Researcher: What is the target, and where does the binder sit on it?

Modeller: It is a LytR family transcriptional regulator from Nonomuraea, or possibly one domain of it. The binder, a 69-residue minibinder, lies along one of its strands and reaches a nearby loop. All structures and binding effects here are computed predictions, not measurements.

Researcher: The target sequence is: MLATAGSLILLVACAGAAQRVINGQGLLPYEMLEVEPGALREVSSIGTVVARNTVRLLDDHTVQVINLLIMDVGAPSFGNASAAARTALEGRGWVRSGSSYDDLIHMESPQWAFTSLTITPIRKLAGYGAEVADSVMKSPKADAYLLIDVTPFR

The starting binder is: MSLEEAAEKILAENPDVKEAFVVRLPSTGELRVAVTMKDGSVQVAKNYDDQQLLIADAVKNGHPGSFVR

Structure prediction before any mutation:
């Protein structure tokens, strides 16, 4: 839905329409922390995004918009898929960060300030409380899909 | 109000909310109230009042971060 013409848009000074900020009636102003579109395109380019969703996390007047990408990278298993995705992202400058586990890879990019991602199996989607279409979750390929969360931080 | 009470009240009061529940943030270990909207997206806030503001924003603006960018 487009915002009311003029009033919300003018506060941003950007051309982007009006889906952005609550204000005006004593509603709290929110600082929106979002992943750069280029970073999302770069991560998306390693395979096929078969579904996506978001989590909006409000803390201390800042809304962190977390992107959840369900990706098919053409591999026959989660293990092969996650290794392929890691290699592809490393080729684009992403580096592993933090501890690794069998089913979780953390990465950050020097090119995309304040941006991190996590690669996990698709079953971890439930841990976010987010949903995608049943056809994706019940696909014969679901065991080889990746959940990639791309998260802005401060 | 406890976060479980907040989740119950939010679910009862907001037709655009599919589920409401308490989560633990992995980064801090702190508890929050979360909602799944009927469109499948999720919003997380520290308490009832902040969650109601996020819900109001999503209903009014159609979600500023993911569906229209």
């Amino acid at each position: 839905m487009l915002a009311t013409a003029g009033s919300l848009i003018l506060l941003v000074a950007c051309a982007g329409a009006a889906q952005r900020v609550i204000n005006g009636q004593g509603l709290l102003p929110y600082e929106m922390l979002e992943v750069e579109p280029g970073a999302l395109r770069e991560v998306s380019s390693i395979g096929t995004v078969v579904a996506r969703n978001t989590v909006r996390l409000l803390d201390d007047h800042t809304v962190q918009v977390i992107n959840l990408l369900i990706m098919d990278v053409g591999a026959p298993s989660f293990g092969n898929a996650s290794a392929a995705a890691r290699t592809a992202l490393e080729g684009r400058g992403w580096v592993r960060s933090g501890s690794s586990y069998d089913d979780l890879i953390h990465m950050e990019s020097p090119q995309w300030a304040f941006t991190s991602l996590t690669i996990t199996p698709i079953r971890k989607l439930a841990g976010y409380g987010a949903e995608v279409a049943d056809s994706v979750m019940k696909s014969p390929k679901a065991d080889a899909y990746l959940l990639i969360d791309v998260t802005p931080f401060r | 109000m406890s976060l479980e009470e907040a989740a119950e009240k939010i679910l009862a009061e907001n037709p655009d909310v599919k589920e409401a529940f308490v989560v633990r943030l992995p980064s801090t270990g702190e508890l929050r109230v979360a909602v799944t909207m009927k469109d499948g997206s999720v919003q997380v806030a520290k308490n009832y009042d902040d969650q109601q503001l996020l819900i109001a924003d999503a209903v009014k603006n159609g979600h500023p971060g993911s569906f229209v960018r």

What holds them together?

Modeller: In the binder's third strand, Val42 and Val44 form backbone hydrogen bonds with target Thr54, Arg56 and Leu58. In its second helix, Asp50 and Leu54 rest against target Leu58, and Asp57 forms a salt bridge with target Arg56. Binder Phe21 lies on Gly129 in the target loop. Further salt bridges join binder Lys18 to target Glu131 and binder Arg32 to target Asp59.

Researcher: Taking that as the best design so far, how would V44G change the interaction with the target?

Modeller: It is predicted to weaken it greatly. Binder Val44 pairs its backbone with target Arg56 and Leu58 and sets its side chain against Leu57, whereas the mutant has no reliable placement. Glycine could make the same hydrogen bonds, but it removes the hydrophobic side chain and probably loosens the strand.

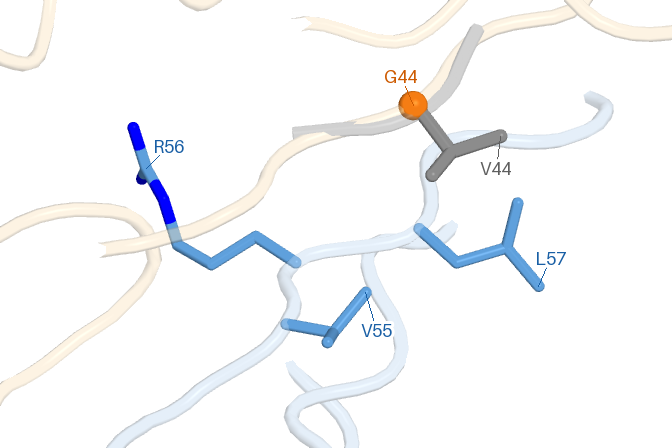
V44G laid onto the earlier pose, with the old side chain in gray, the new residue in orange and target Val55, Arg56 and Leu57 in blue. Dashes in these pictures mark polar contacts in a single prediction; the discussion ignores those that don't recur across predictions.

Researcher: True or false: with D50V, the binder no longer binds as well as the best design so far.

Modeller: True, it is predicted to bind far less well. Asp50, in the binder's second helix, touches target Leu58, and with valine no dependable complex emerges. Valine might seem a good partner for leucine, but its branching near the backbone may suit this helix poorly.

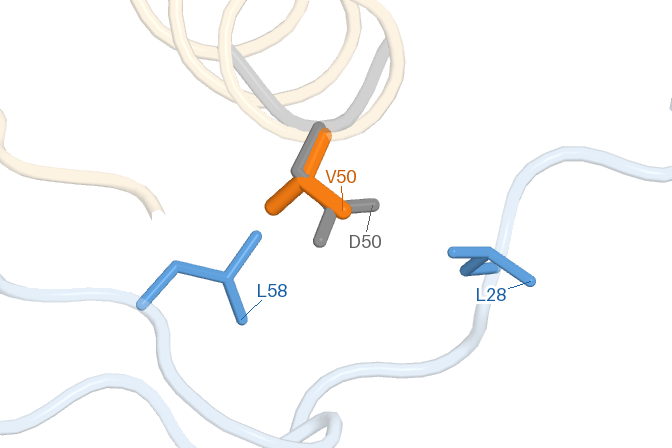
D50V laid onto the earlier pose, with target Leu28 and Leu58.

Researcher: Could you say whether the binder attaches better after D57N?

Modeller: No, it is predicted to attach about as before, so the substitution is not kept. Binder Asp57 pairs with target Arg56, while the neutral asparagine has no consistent partner and the binder adopts a different pose. The salt bridge seems dispensable, though the new pose complicates that reading.

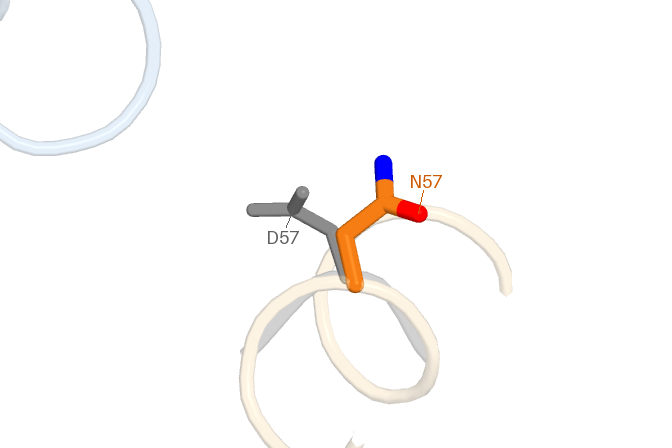
D57N with the old binder laid onto the new pose and no target residue near enough to draw.

Researcher: Should A58D be considered a gain-of-binding mutant?

Modeller: No, it is expected to lose binding. Ala58, in the binder's second helix, only grazes target Arg56. Aspartate could in principle pair with that arginine, yet the mutant cannot be placed with confidence. A larger, charged group may disturb the helix or its packing.

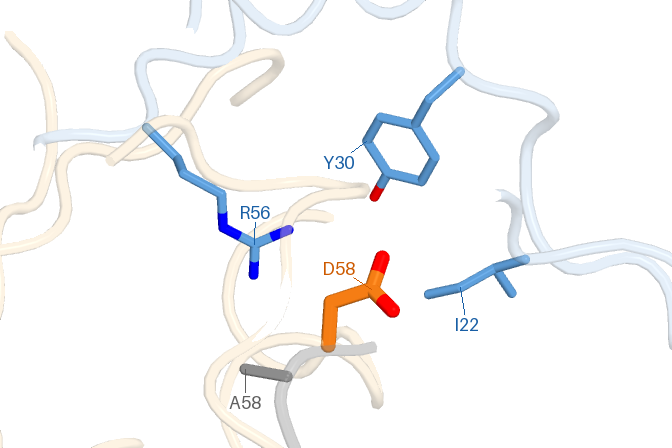
A58D laid onto the earlier pose, with target Ile22, Tyr30 and Arg56.

Researcher: Is V44E deleterious to binding?

Modeller: Yes, it is predicted to be strongly deleterious. Binder Val44's strand pairing and contact with target Leu57 give way to an uncertain placement. Since both glycine and glutamate fare badly, this position probably needs a hydrophobic side chain that favors a strand.

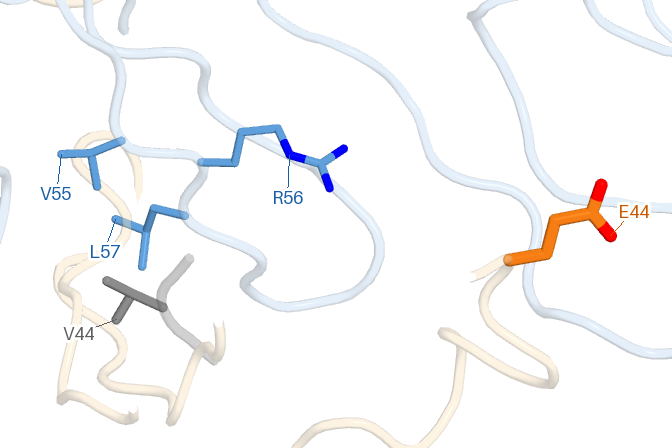
V44E laid onto the earlier pose, with target Val55, Arg56 and Leu57.

Researcher: How would D57W change the interaction?

Modeller: It would weaken it greatly, by prediction. Binder Asp57's salt bridge to target Arg56 goes, and no convincing pose remains. Asparagine removes the same charge without penalty, so tryptophan's bulk or hydrophobicity is the likelier problem.

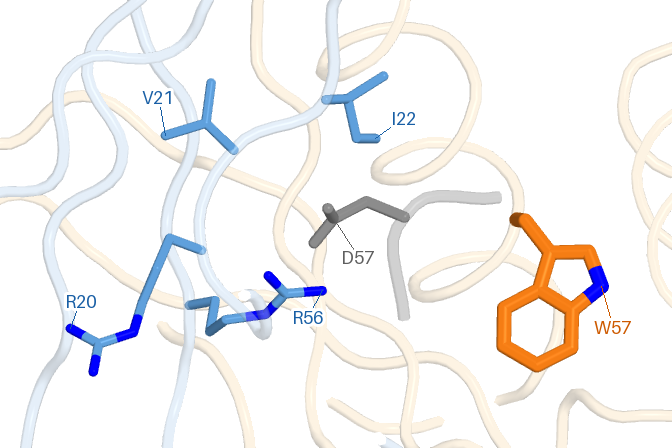
D57W laid onto the earlier pose, with target Arg20, Val21, Ile22 and Arg56.

Researcher: True or false: K60Y leaves the binder binding less well than the best design so far.

Modeller: True, its predicted binding is far weaker. Lys60, in the binder's second helix, has no lasting target contact in the starting design, yet the tyrosine mutant lacks a reliable pose. The contacts do not explain this loss.

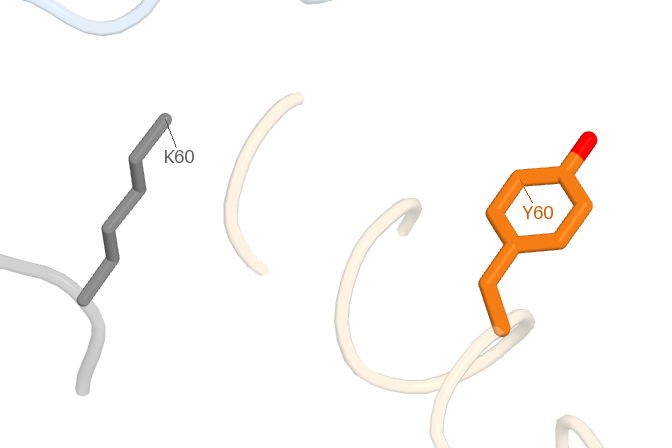
K60Y laid onto the earlier pose, with no target residue near enough to draw.

Researcher: After K18R, does the binder attach better than before?

Modeller: No, the modelled attachment is about the same, and lysine stays. At this position in the binder's first strand, arginine preserves the salt bridge to target Glu131 but not lysine's packing against it. The pose shifts, and binder Thr36 loses its hydrogen bond to the backbone of target Gly129. Either positive side chain appears to serve.

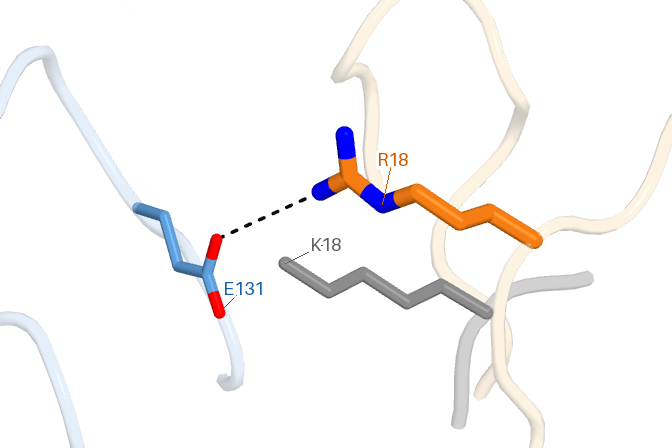
K18R beside target Glu131.

Researcher: Should Q43Y count as a gain-of-binding mutant?

Modeller: Yes, it shows a large predicted gain and becomes the best design so far. Gln43, between the valines of the binder's third strand, only brushes target Arg56, whereas tyrosine packs against it. An aromatic ring offers arginine a broad, flat surface, which plausibly helps.

The pose also shifts, bringing binder Val23, Leu25 and Pro26 against target Gly127, Tyr128 and Lys124, respectively. The salt bridges from binder Lys18 to target Glu131 and binder Arg32 to target Asp59 are lost, so the added packing seems to outweigh them.

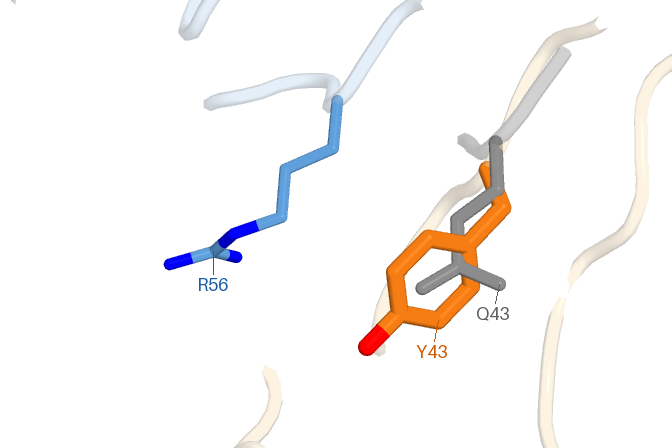
Q43Y beside target Arg56.

Researcher: With Q43Y carried forward, is P26L deleterious to binding?

Modeller: Yes, severely so in the prediction. Pro26, in a binder loop, nestles against Lys124, Gly127 and Tyr128 of a target helix. Leucine ends up elsewhere in a different pose, touching target Asp59 and making a backbone hydrogen bond with Leu58. Proline's compact, rigid ring may be what fits the loop to that helix.

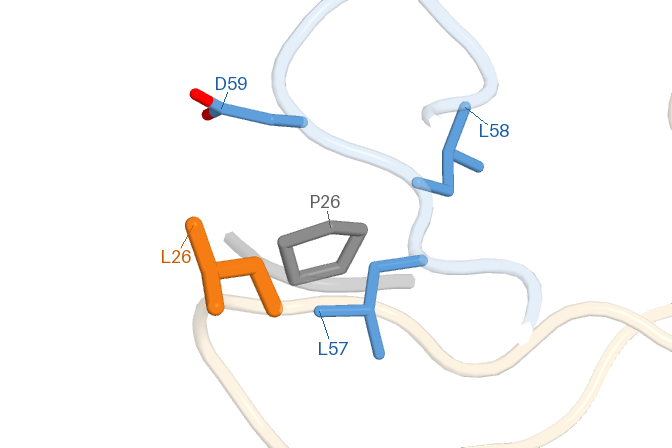
P26L with the old binder laid onto the new pose, near target Leu57, Leu58 and Asp59.

Researcher: How would S66A change the interaction?

Modeller: It likely wouldn't change it, according to the prediction, and it is not kept. Neither serine nor alanine at this binder loop position holds a contact with the target. Binder Leu25 loses its packing against target Tyr128, at no apparent cost.

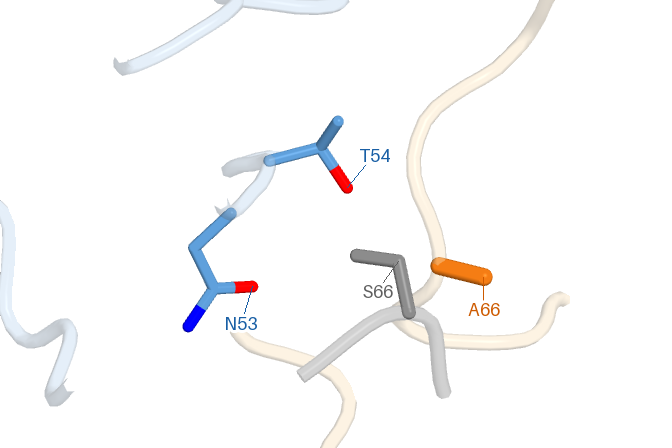
S66A with target Asn53 and Thr54.

Researcher: True or false: with F21P, the binder no longer binds as well as the best design so far.

Modeller: True, it is expected to bind much less well. Phe21, in the binder's first strand, covers target Gly129, while proline finds no regular partner. Proline also lacks a backbone amide hydrogen and may distort the strand. Binder Lys18, Thr36 and Val42 gain contacts with target Glu131, Gly129 and Ala130, respectively, but these do not compensate.

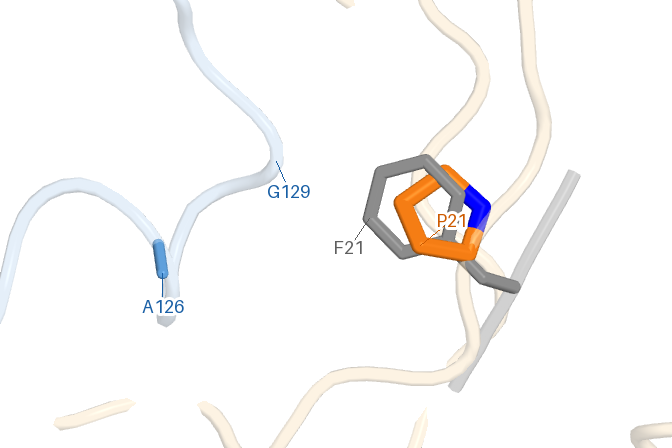
F21P with target Ala126 and Gly129.

Researcher: Could you say whether L54E makes the binder attach better?

Modeller: No, it is predicted to attach less well. Both side chains at this position in the binder's second helix touch target Leu58, but a charged glutamate is probably a poorer neighbor for it than leucine. The pose also shifts, and binder Leu25 comes away from target Leu57.

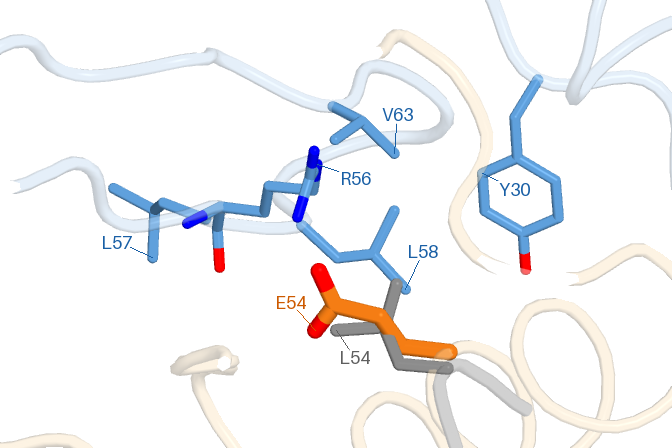
L54E with target Tyr30, Arg56, Leu57, Leu58 and Val63.

Researcher: Should R32K be considered a gain-of-binding mutant?

Modeller: Yes, it gains predicted binding and joins Q43Y in the best design so far. By now Arg32, in the binder's second strand, only skims target Leu57 and Asp59. Lysine settles against Leu57, perhaps because its slimmer chain fits more easily. As the pose shifts, binder Ser27 meets target Thr118, while binder Leu25 leaves target Leu57 and binder Lys46 loses a salt bridge to target Asp60.

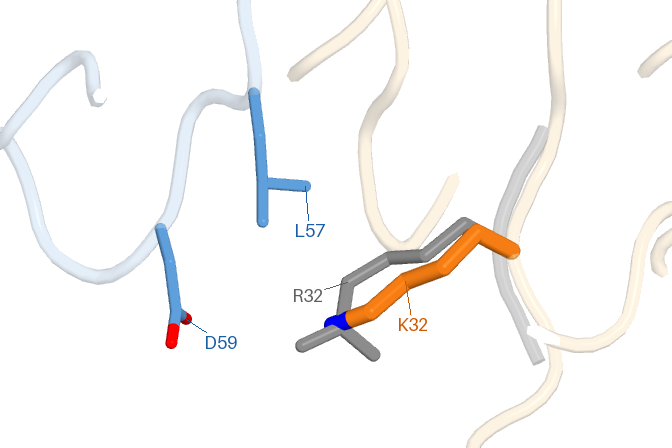
R32K with target Leu57 and Asp59.

Researcher: Added to Q43Y+R32K, is R69W deleterious to binding?

Modeller: No, it is predicted to be neutral, and it is not kept. Arg69, the binder's last residue, has no persistent target contact. Tryptophan lies across target Val49, Val50, Ala51 and Arg52, and in the shifted pose binder Phe67 also reaches Arg52. The extra contacts bring no clear benefit, possibly because pinning down a chain end has its own cost.

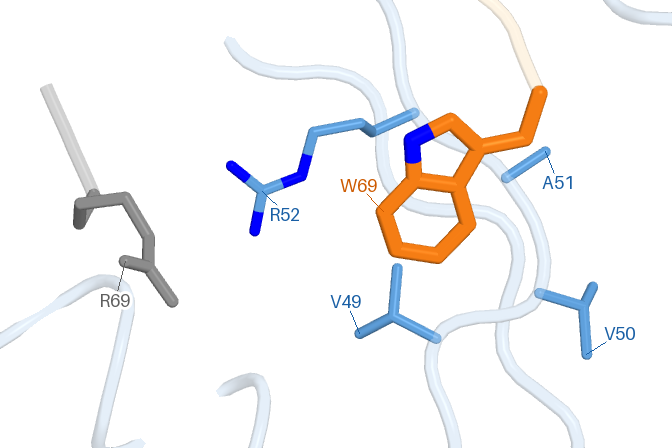
R69W with the old binder laid onto the new pose, near target Val49, Val50, Ala51 and Arg52.

Researcher: How would P26D change the interaction?

Modeller: It is expected to weaken it greatly. Aspartate keeps none of binder Pro26's packing against target Lys124, Gly127 and Tyr128. The pose shifts, and binder Val23, Leu25 and Ser27 lose contacts too. Binder Lys18 and Lys32 gain salt bridges to target Glu131 and Asp59, but binder Glu30 comes near the like charge of Asp59. Taken with P26L, this suggests the patch depends on proline's shape.

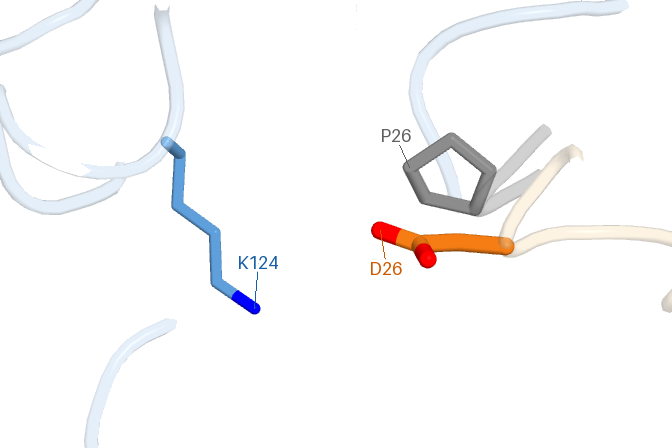
P26D beside target Lys124.

Researcher: True or false: with K46Y, binding falls below that of the best design so far.

Modeller: True, predicted binding falls a long way. Lys46, in a binder loop, makes only glancing contact with target Leu58, while tyrosine rests on target Asp59 in a shifted pose. Losing a positive charge near target Asp59 and Asp60 might matter, but the contacts give no clear explanation.

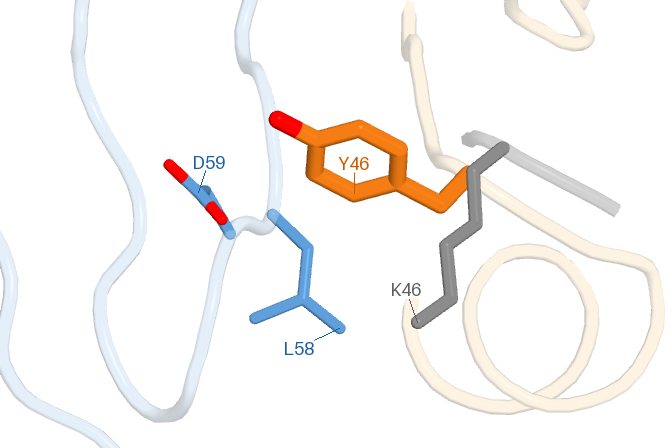
K46Y with target Leu58 and Asp59.

Researcher: Does the binder attach better after Y43E?

Modeller: No, it is predicted to attach far less well. Binder Tyr43 lies against target Arg56, and the glutamate mutant has no trustworthy pose. As glutamine is also inferior to tyrosine here, the ring's surface seems more useful than a polar group, even one of opposite charge to the arginine.

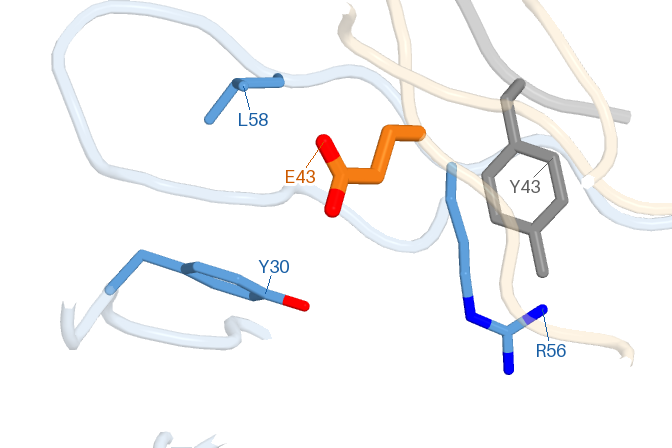
Y43E laid onto the earlier pose, with target Tyr30, Arg56 and Leu58.

Researcher: Should D57I be considered a gain-of-binding mutant?

Modeller: No, it shows a large predicted loss. Binder Asp57 now just reaches target Leu27. Isoleucine packs against target Tyr30, but the pose shifts and binder Ser27 parts from target Thr118. With asparagine tolerated and tryptophan disfavored in the starting design, this helix position appears to prefer a small polar side chain.

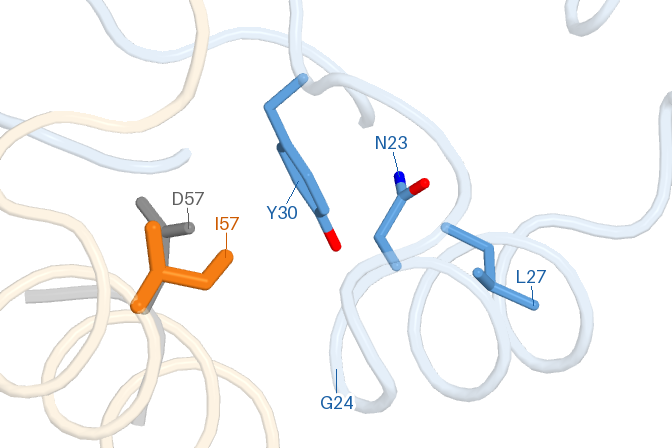
D57I with target Asn23, Gly24, Leu27 and Tyr30.

Researcher: Which design is best overall?

Modeller: It is Q43Y+R32K, which has a confidently modelled interface and is predicted to bind far better than the start. Its sequence is: MSLEEAAEKILAENPDVKEAFVVRLPSTGELKVAVTMKDGSVYVAKNYDDQQLLIADAVKNGHPGSFVR

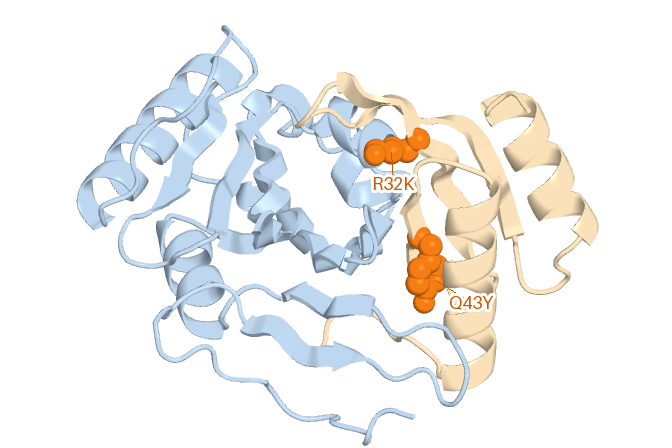
The whole final complex, with the target in pale blue, the binder in pale orange and the side chains changed by Q43Y+R32K as orange spheres.

Researcher: What does this target want from a binder?

Modeller: The predictions favor a binder strand that pairs with the backbone of target Arg56 and Leu58. It carries hydrophobic Val42 and Val44 over target Val55 and Leu57, and aromatic Tyr43 against target Arg56. Beside it, they favor binder Lys32 on target Leu57 and nonpolar binder Leu54 on target Leu58. A second patch sets binder Phe21 on target Gly129 and rigid binder Pro26, with Val23 and Leu25, against the target helix bearing Lys124, Gly127 and Tyr128.

On the binder, the predictions argue against glycine at 44, proline at 21, leucine at 26, and acidic side chains at 26, 43, 44, 54 or 58. They also favor keeping Lys46, Asp50, Lys60 and a small polar residue at 57 over the hydrophobic or aromatic replacements tried. Extra contacts or salt bridges alone are not enough: the predictions favor close packing that preserves both the strand pairing and the fit against the target helix.